User: What is the target?

Reply: An Enterobacterales protein containing a CdiI immunity domain. The site is mostly helical, with adjoining loops.

User: Here are the sequences, each numbered sequentially rather than by an antibody scheme.

Target: MKDINVFGLDSLIALYFGQNYDLFGSGESVEAQIDAWIADTPPALRHGLIGDIDQFTEESDNLEEDFENRYGAEFSTELWDTTPVDFLSLLKKKVTSSLS

Starting nanobody: EVQLVESGGGLVQPGGSLRLSCAASGRTDNIMFMAWFRQAPGQEREFVAGILIAFDHTLYADSVRGRFTNSRDNSKNTLYLQMNSLRAEDTAVYYCAAIEMLIDKRTGRVTFTDYWGQGTLVTVSS

Co-folded model of the target and the binder:
């Protein structure tokens, strides 16, 4: 996992779900932050994010553990009332829908 | 590792204009977002304007939308804030800030670090 290149996923989490999340969206829900990211992000980068999610999922042996190891210092899925699996599933679903 | 230096503050009359500059130096390749915040005496620091580096998308606080313009010069790692139609309530110390994303090469752990400049004073007074 340490050499994986998922820059789009990393940057989404850093900005929209990090300590400064309320600069980028309302903060009322995971869905609200994802909607804000979609509104700010060109289609080419939305396609890139879908690829990043697929790569992270495909290369992970334990998705919950690997997600927590990578993002847990900055992003608490518990505080957002979700889990890593539910978050990635919802994110991919919403971003995919924005492109059709 | 990232250093931010603001300049361009000063005294200006209501309705006037100023342009602030923020020069970023050091390890700038992993900066994701640069922004202006301001703090008036006795007030909390508030967001003014920011820019998403990846695609030059600018965010504005409602209080400055239409009056302030954020821009940057990639060749100089410099963020600018053009402030027009200034009002007394715009009086504050203006801070440049940056969010850096780092990935630990040994563990793959992602961390985010905020950097702040020392500030530049803007006074809007007749």
């Amino acid at each position: 996992m340490k050499d994986i290149n998922v820059f789009g996923l990393d940057s989404l989490i850093a900005l929209y779900f990090g300590q400064n999340y309320d600069l980028f969206g309302s903060g009322e829900s995971v869905e609200a932050q994802i909607d804000a990211w979609i509104a700010d992000t060109p289609p080419a980068l939305r396609h890139g994010l879908i690829g990043d999610i697929d790569q992270f999922t495909e290369e992970s042996d334990n998705l919950e553990e690997d997600f927590e190891n990578r993002y847990g210092a900055e992003f608490s899925t518990e505080l957002w009332d979700t889990t890593p699996v539910d978050f990635l599933s919802l994110l991919k679903k919403k971003v995919t829908s924005s492109l059709s | 590792e990232v250093q931010l230096v603001e300049s361009g503050g000063g005294l200006v009359q209501p309705g006037g204009s100023l342009r602030l500059s923020c020069a970023a130096s050091g390890r700038t390749d992993n900066i994701m977002f640069m922004a202006w915040f301001r703090q008036a005496p006795g007030q909390e620091r508030e967001f003014v304007a920011g820019i998403l580096i990846a695609f030059d998308h600018t965010l504005y606080a409602d209080s400055v939308r239409g009056r302030f313009t954020n821009s940057r010069d990639n060749s100089k790692n410099t963020l600018y804030l053009q402030m027009n139609s200034l009002r007394a309530e715009d009086t504050a110390v203006y801070y440049c800030a940056a969010i850096e994303m780092l990935i630990d090469k040994r563990t793959g752990r992602v961390t985010f670090t905020d950097y702040w400049g020392q500030g530049t004073l803007v006074t809007v007074s007749s």

How are mutants judged?

Reply: Each is compared with the reference, the best nanobody so far. All structures and binding outcomes here are predictions, not measurements.

User: The binder's CDR3 Val110 packs on target Arg70 and Tyr71, with a backbone hydrogen bond to Arg70. Is p.Val110Trp expected to increase affinity?

Reply: No; a large decrease is expected. Tryptophan keeps those contacts, but the pose shifts, suggesting it is too bulky here.

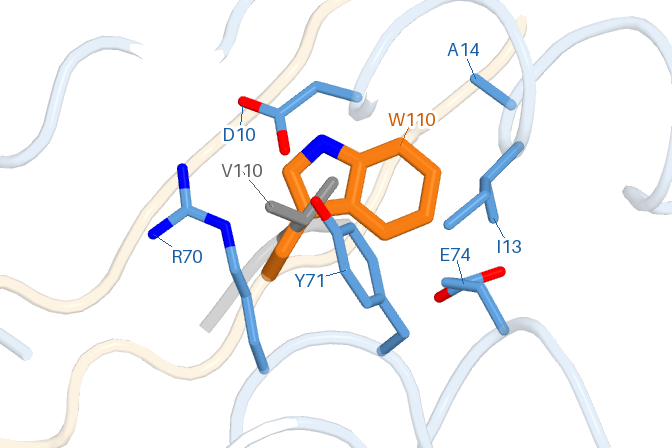
Position 110 in p.Val110Trp, with target Arg70 and Tyr71 (old side chain gray, new orange, target blue). Each close-up shows one of several predicted models, with close polar atoms joined by dashes; the description keeps to bonds found in a majority of the models.

User: CDR2 Phe55 rests on target Asp40, Thr41, Pro42 and Leu45. Briefly, what should p.Phe55Asp do?

Reply: It is expected to diminish binding. Aspartate makes no lasting contact, probably because a small acid suits neither the hydrophobic residues nor Asp40's charge.

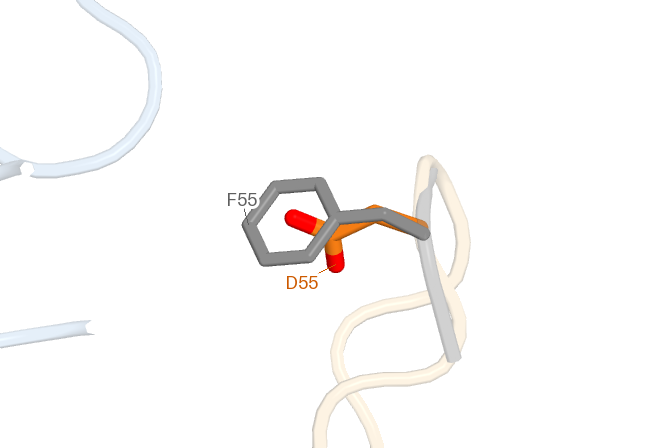
The p.Phe55Asp site, with the old binder overlaid on the new pose.

User: CDR3 Arg106 grazes target Lys2. Tell me if p.Arg106Ile compromises binding.

Reply: No, predicted binding is intact. Isoleucine also just brushes Lys2. Binder Gly108 loses its backbone hydrogen bond to target Arg70, apparently at little cost.

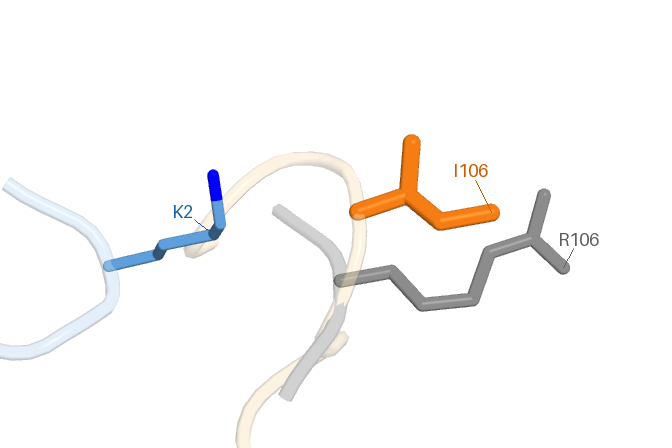
The p.Arg106Ile site beside target Lys2.

User: Neighbouring Lys105 also skims target Lys2. How does p.Lys105Trp alter recognition?

Reply: Predicted recognition worsens. Tryptophan hardly reaches Lys2, so local contacts don't explain it. Elsewhere, packing rearranges and binder His57 loses its hydrogen bond to target Asp40.

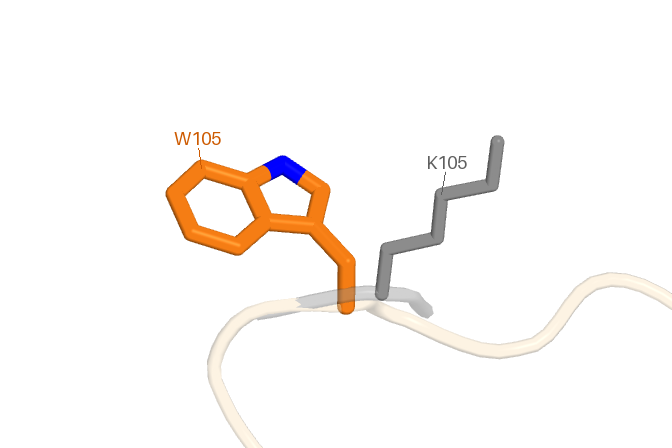
A close-up of p.Lys105Trp.

User: CDR1 Phe33 packs against target Phe24. True or false: p.Phe33Gln would outperform the reference.

Reply: False, it is predicted to underperform. Glutamine touches target Leu15 instead, and losing the aromatic pairing with Phe24 is a plausible cause.

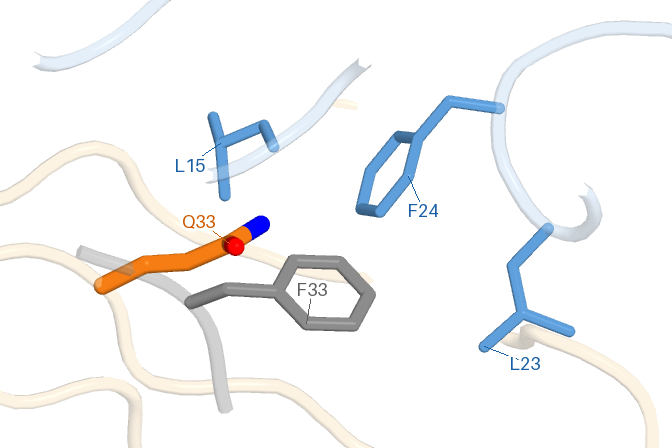
The p.Phe33Gln site with target Leu15, Leu23 and Phe24.

User: CDR3 Ile103 lightly touches target Asp10 and Arg70. Is p.Ile103Ala expected to increase affinity?

Reply: No; essentially no change is expected. Alanine makes the same marginal contacts, so the larger side chain seems dispensable.

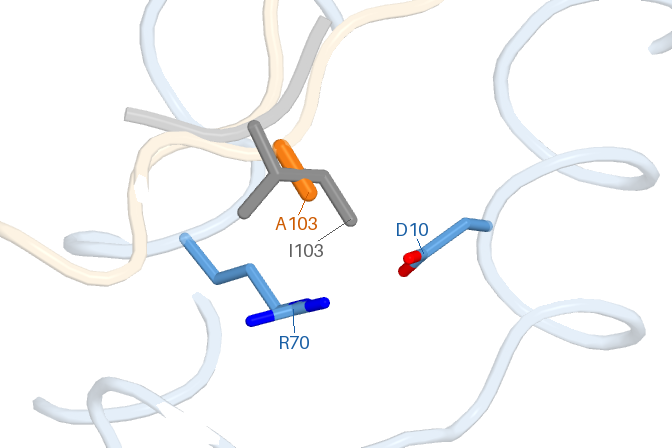
The p.Ile103Ala site with target Asp10 and Arg70.

User: CDR2 Leu52 lies against target Phe24 and Asp40. What is the expected effect of p.Leu52Met?

Reply: Enhanced binding is expected, and this mutant becomes the reference. Methionine packs on target Leu15 instead. Binder Phe33 also gains Leu15 and Phe55 gains target Phe7, although His57 loses its hydrogen bond to Asp40. The flexible, unbranched chain may let the hydrophobic surfaces settle together.

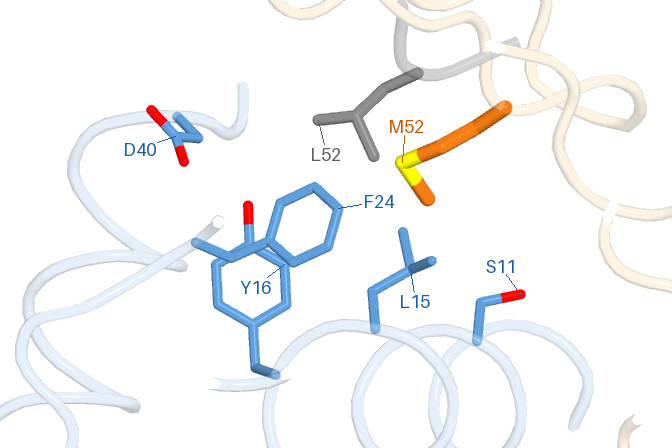
The p.Leu52Met site with target Ser11, Leu15, Phe24 and Asp40.

User: Phe33 now contacts both target Leu15 and Phe24. Tell me if p.Phe33Arg compromises binding.

Reply: Yes, predicted binding is severely compromised. Arginine keeps only Leu15. Like glutamine it loses Phe24, and it probably puts a charge into hydrophobic surroundings too.

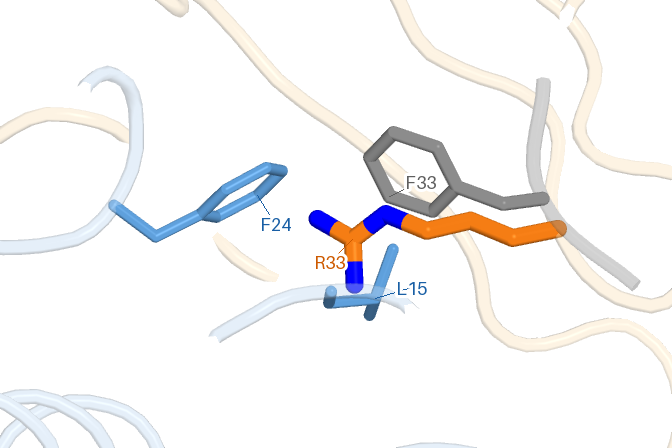
The p.Phe33Arg site with target Leu15 and Phe24.

User: CDR2 Leu59 packs on target Phe24 and Asp40. How does p.Leu59Gln alter recognition?

Reply: It worsens sharply in the prediction. Glutamine hydrogen-bonds to target Tyr16 and Asp40 but leaves Phe24, while binder Asp114 loses its bond to target Asn20. The new polar contacts apparently cannot replace hydrophobic packing.

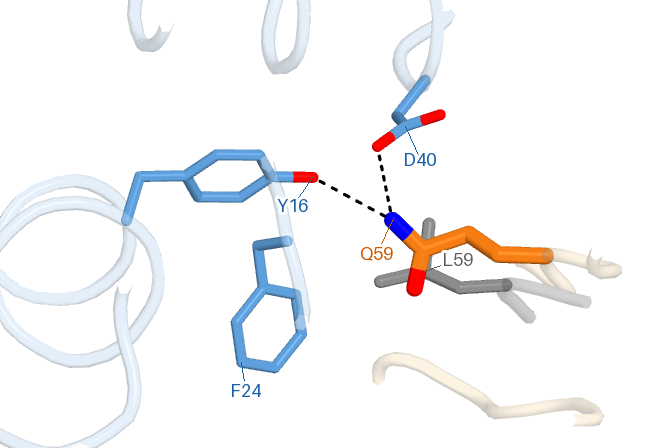
The p.Leu59Gln site with target Tyr16, Phe24 and Asp40.

User: Phe55 now sits on target Phe7, Gly8 and Leu45. True or false: p.Phe55Tyr would outperform the reference.

Reply: False, weaker binding is predicted. Tyrosine keeps Phe7 and Leu45 and hydrogen-bonds to Gly8's backbone. Burying its hydroxyl may cost more than that bond returns.

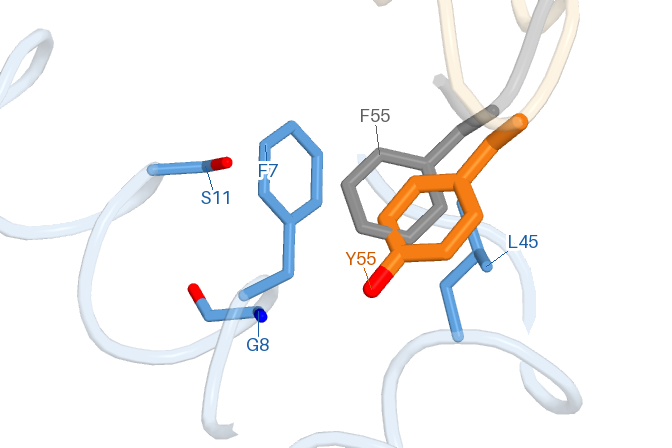
The p.Phe55Tyr site with target Phe7, Gly8, Ser11 and Leu45.

User: CDR3 Asp114 hydrogen-bonds to target Gln19 and Asn20. Is p.Asp114Trp expected to increase affinity?

Reply: Yes, an increase is expected, making this the reference, with Met52 retained. Tryptophan packs on both residues and reaches target Phe24. Its broad ring probably buries enough surface to outweigh the lost hydrogen bonds.

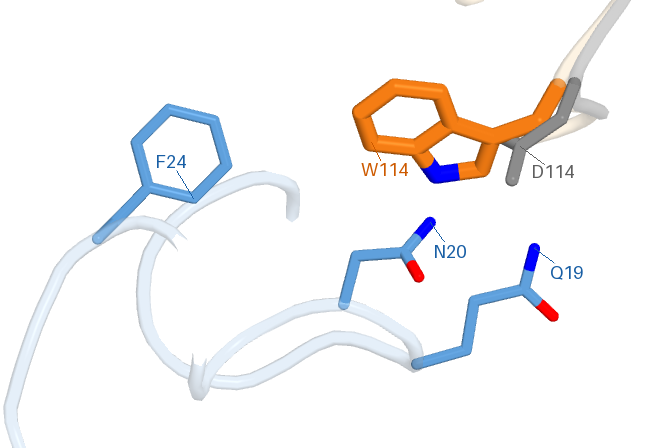
The p.Asp114Trp site with target Gln19, Asn20 and Phe24.

User: CDR3 Met101 contacts target Phe7 and Asp10. In short, what should p.Met101Val do?

Reply: It is expected to have little effect. Valine only grazes Phe7, but binder Met32 picks up Asp10, and other new packing may also compensate.

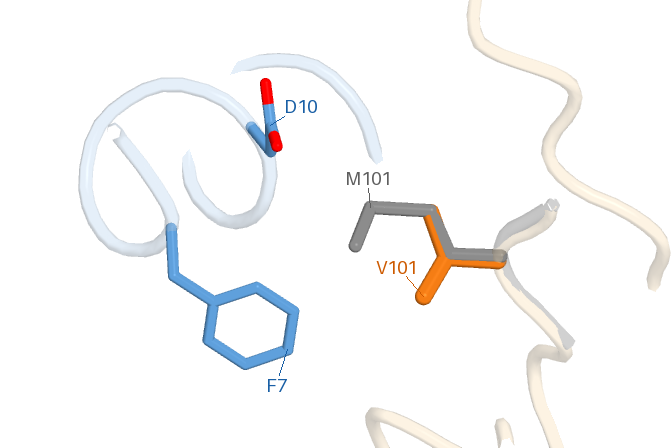
The p.Met101Val site with target Phe7 and Asp10.

User: In this reference, Arg106's backbone hydrogen-bonds to target Lys2. Tell me if p.Arg106Phe compromises binding.

Reply: No, binding is modelled as intact. The bond gives way to a glancing contact. With isoleucine also tolerated, this position appears peripheral.

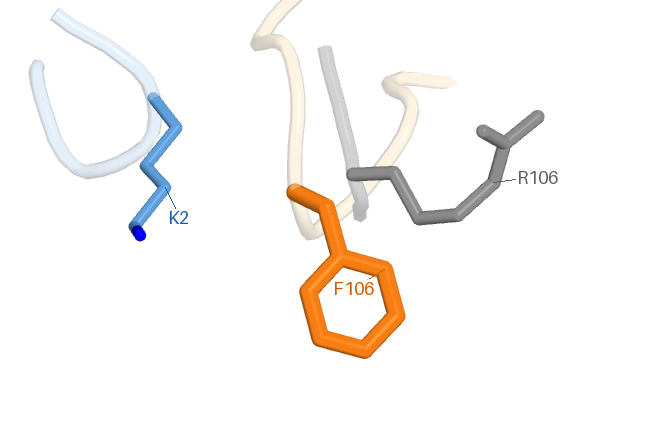
The p.Arg106Phe site beside target Lys2.

User: CDR3 Thr111 brushes target Glu74. How does p.Thr111Ser alter recognition?

Reply: Predicted recognition is about unchanged. Serine brushes Glu74 too, so threonine's methyl group probably contributes little.

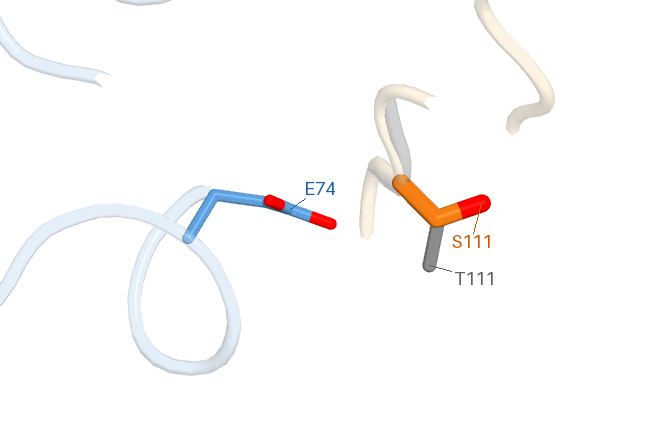
The p.Thr111Ser site beside target Glu74.

User: CDR2 His57 now hydrogen-bonds to target Asp40's backbone and packs on Pro42 and Leu45. True or false: p.His57Phe would outperform the reference.

Reply: True, it is predicted to outperform it, so Phe57 joins Met52 and Trp114 in the reference. It loses the bond but keeps Pro42 and Leu45, which likely prefer a nonpolar ring. Binder Phe37 also gains target Phe24, and Val110 gains Tyr71.

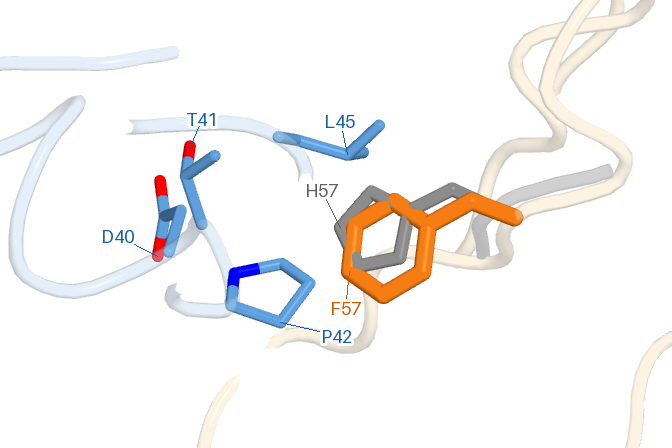
The p.His57Phe site with target Asp40, Pro42 and Leu45.

User: CDR3 Gly108 scarcely contacts target Arg70. Is p.Gly108Ile expected to increase affinity?

Reply: No; no real change is expected. Isoleucine packs on target Met1 and Arg70 and makes a backbone hydrogen bond to Arg70. Binder Met32 loses target Phe7, perhaps offsetting these gains.

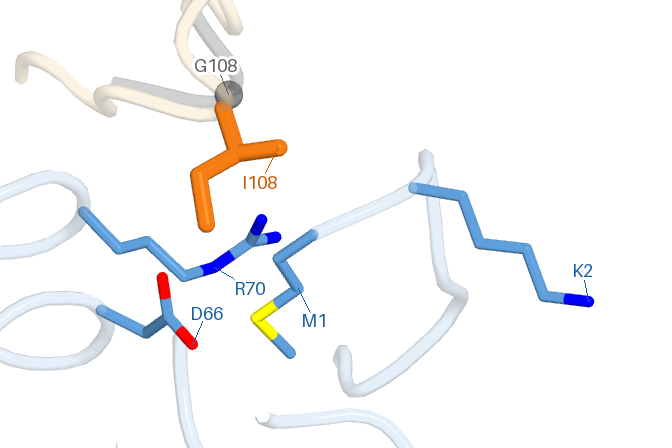
The p.Gly108Ile site with target Met1, Lys2, Asp66 and Arg70.

User: CDR3 Phe112 covers target Asp10, Ile13, Ala14 and Glu74, and its backbone hydrogen-bonds to Glu74. What is the expected effect of p.Phe112Val?

Reply: Diminished binding is expected. Valine keeps Ala14, Glu74 and the bond but loses Asp10 and Ile13, so it seems too short. The binder's framework Phe37 and Phe47 also lose target Phe24.

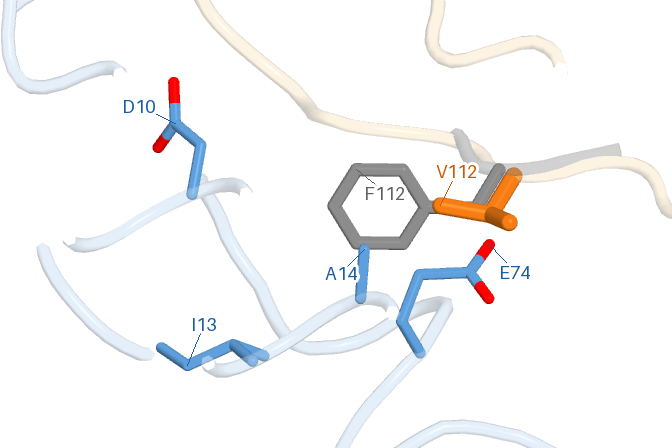
The p.Phe112Val site with target Asp10, Ile13, Ala14 and Glu74.

User: CDR3 Arg109 packs on target Asn69 and hydrogen-bonds to its backbone. Tell me if p.Arg109Lys compromises binding.

Reply: No, predicted binding holds. Lysine merely skims target Asn69, Arg70 and Ala73, suggesting that the hydrogen bond adds little.

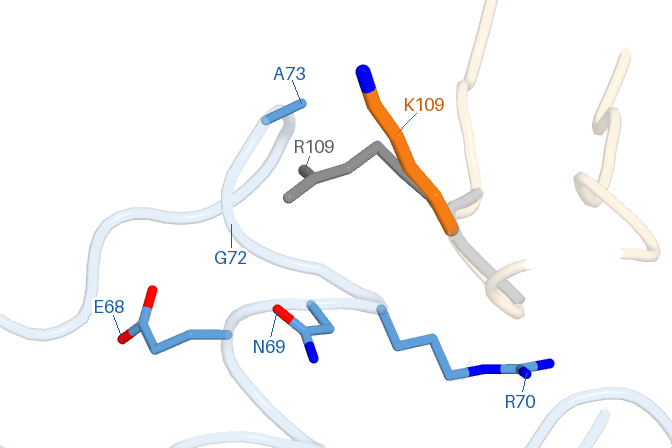
The p.Arg109Lys site with target Asn69, Arg70 and Ala73.

User: Phe33 still bridges target Leu15 and Phe24. How does p.Phe33Leu alter recognition?

Reply: Predicted recognition worsens. Leucine keeps Leu15 but misses Phe24, as glutamine and arginine do. Hydrophobicity alone seems insufficient without the ring's shape and reach.

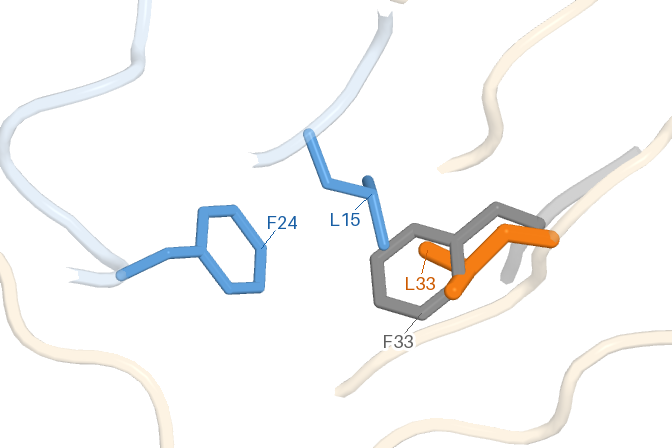
The p.Phe33Leu site with target Leu15 and Phe24.

User: Which design is best overall?

Reply: The one carrying p.Leu52Met, p.His57Phe and p.Asp114Trp. Its predicted binding is far better than the starting nanobody's, and its interface is modelled with confidence.

Its sequence: EVQLVESGGGLVQPGGSLRLSCAASGRTDNIMFMAWFRQAPGQEREFVAGIMIAFDFTLYADSVRGRFTNSRDNSKNTLYLQMNSLRAEDTAVYYCAAIEMLIDKRTGRVTFTWYWGQGTLVTVSS

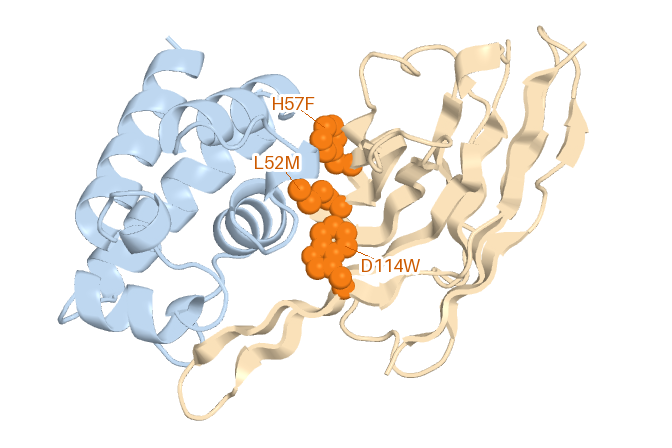
The final complex, with the target pale blue, the binder pale orange and the mutated side chains as orange spheres.

User: What does this target want from a binder?

Reply: The predictions favor well-fitted hydrophobic packing, especially around target Phe24. The binder meets it with Phe33, framework Phe37 and Phe47, and Trp114, which also covers target Gln19 and Asn20. They favor phenylalanine at binder position 55 for target Phe7, Gly8 and Leu45, at 57 for Pro42 and Leu45, and at 112 for Asp10, Ile13 and Ala14. Flexible methionine suits 52, which ends up against target Ser11. Leucine suits 59, by target Asp40, and compact valine suits 110, by Arg70 and Tyr71.

They disfavor polar replacements at 33, 55 and 59, even ones that add hydrogen bonds, along with smaller aliphatic residues at 33 and 112 and tryptophan at 105 or 110. Binder positions 101, 103, 106, 108, 109 and 111 tolerate the substitutions tried, with no predicted gain.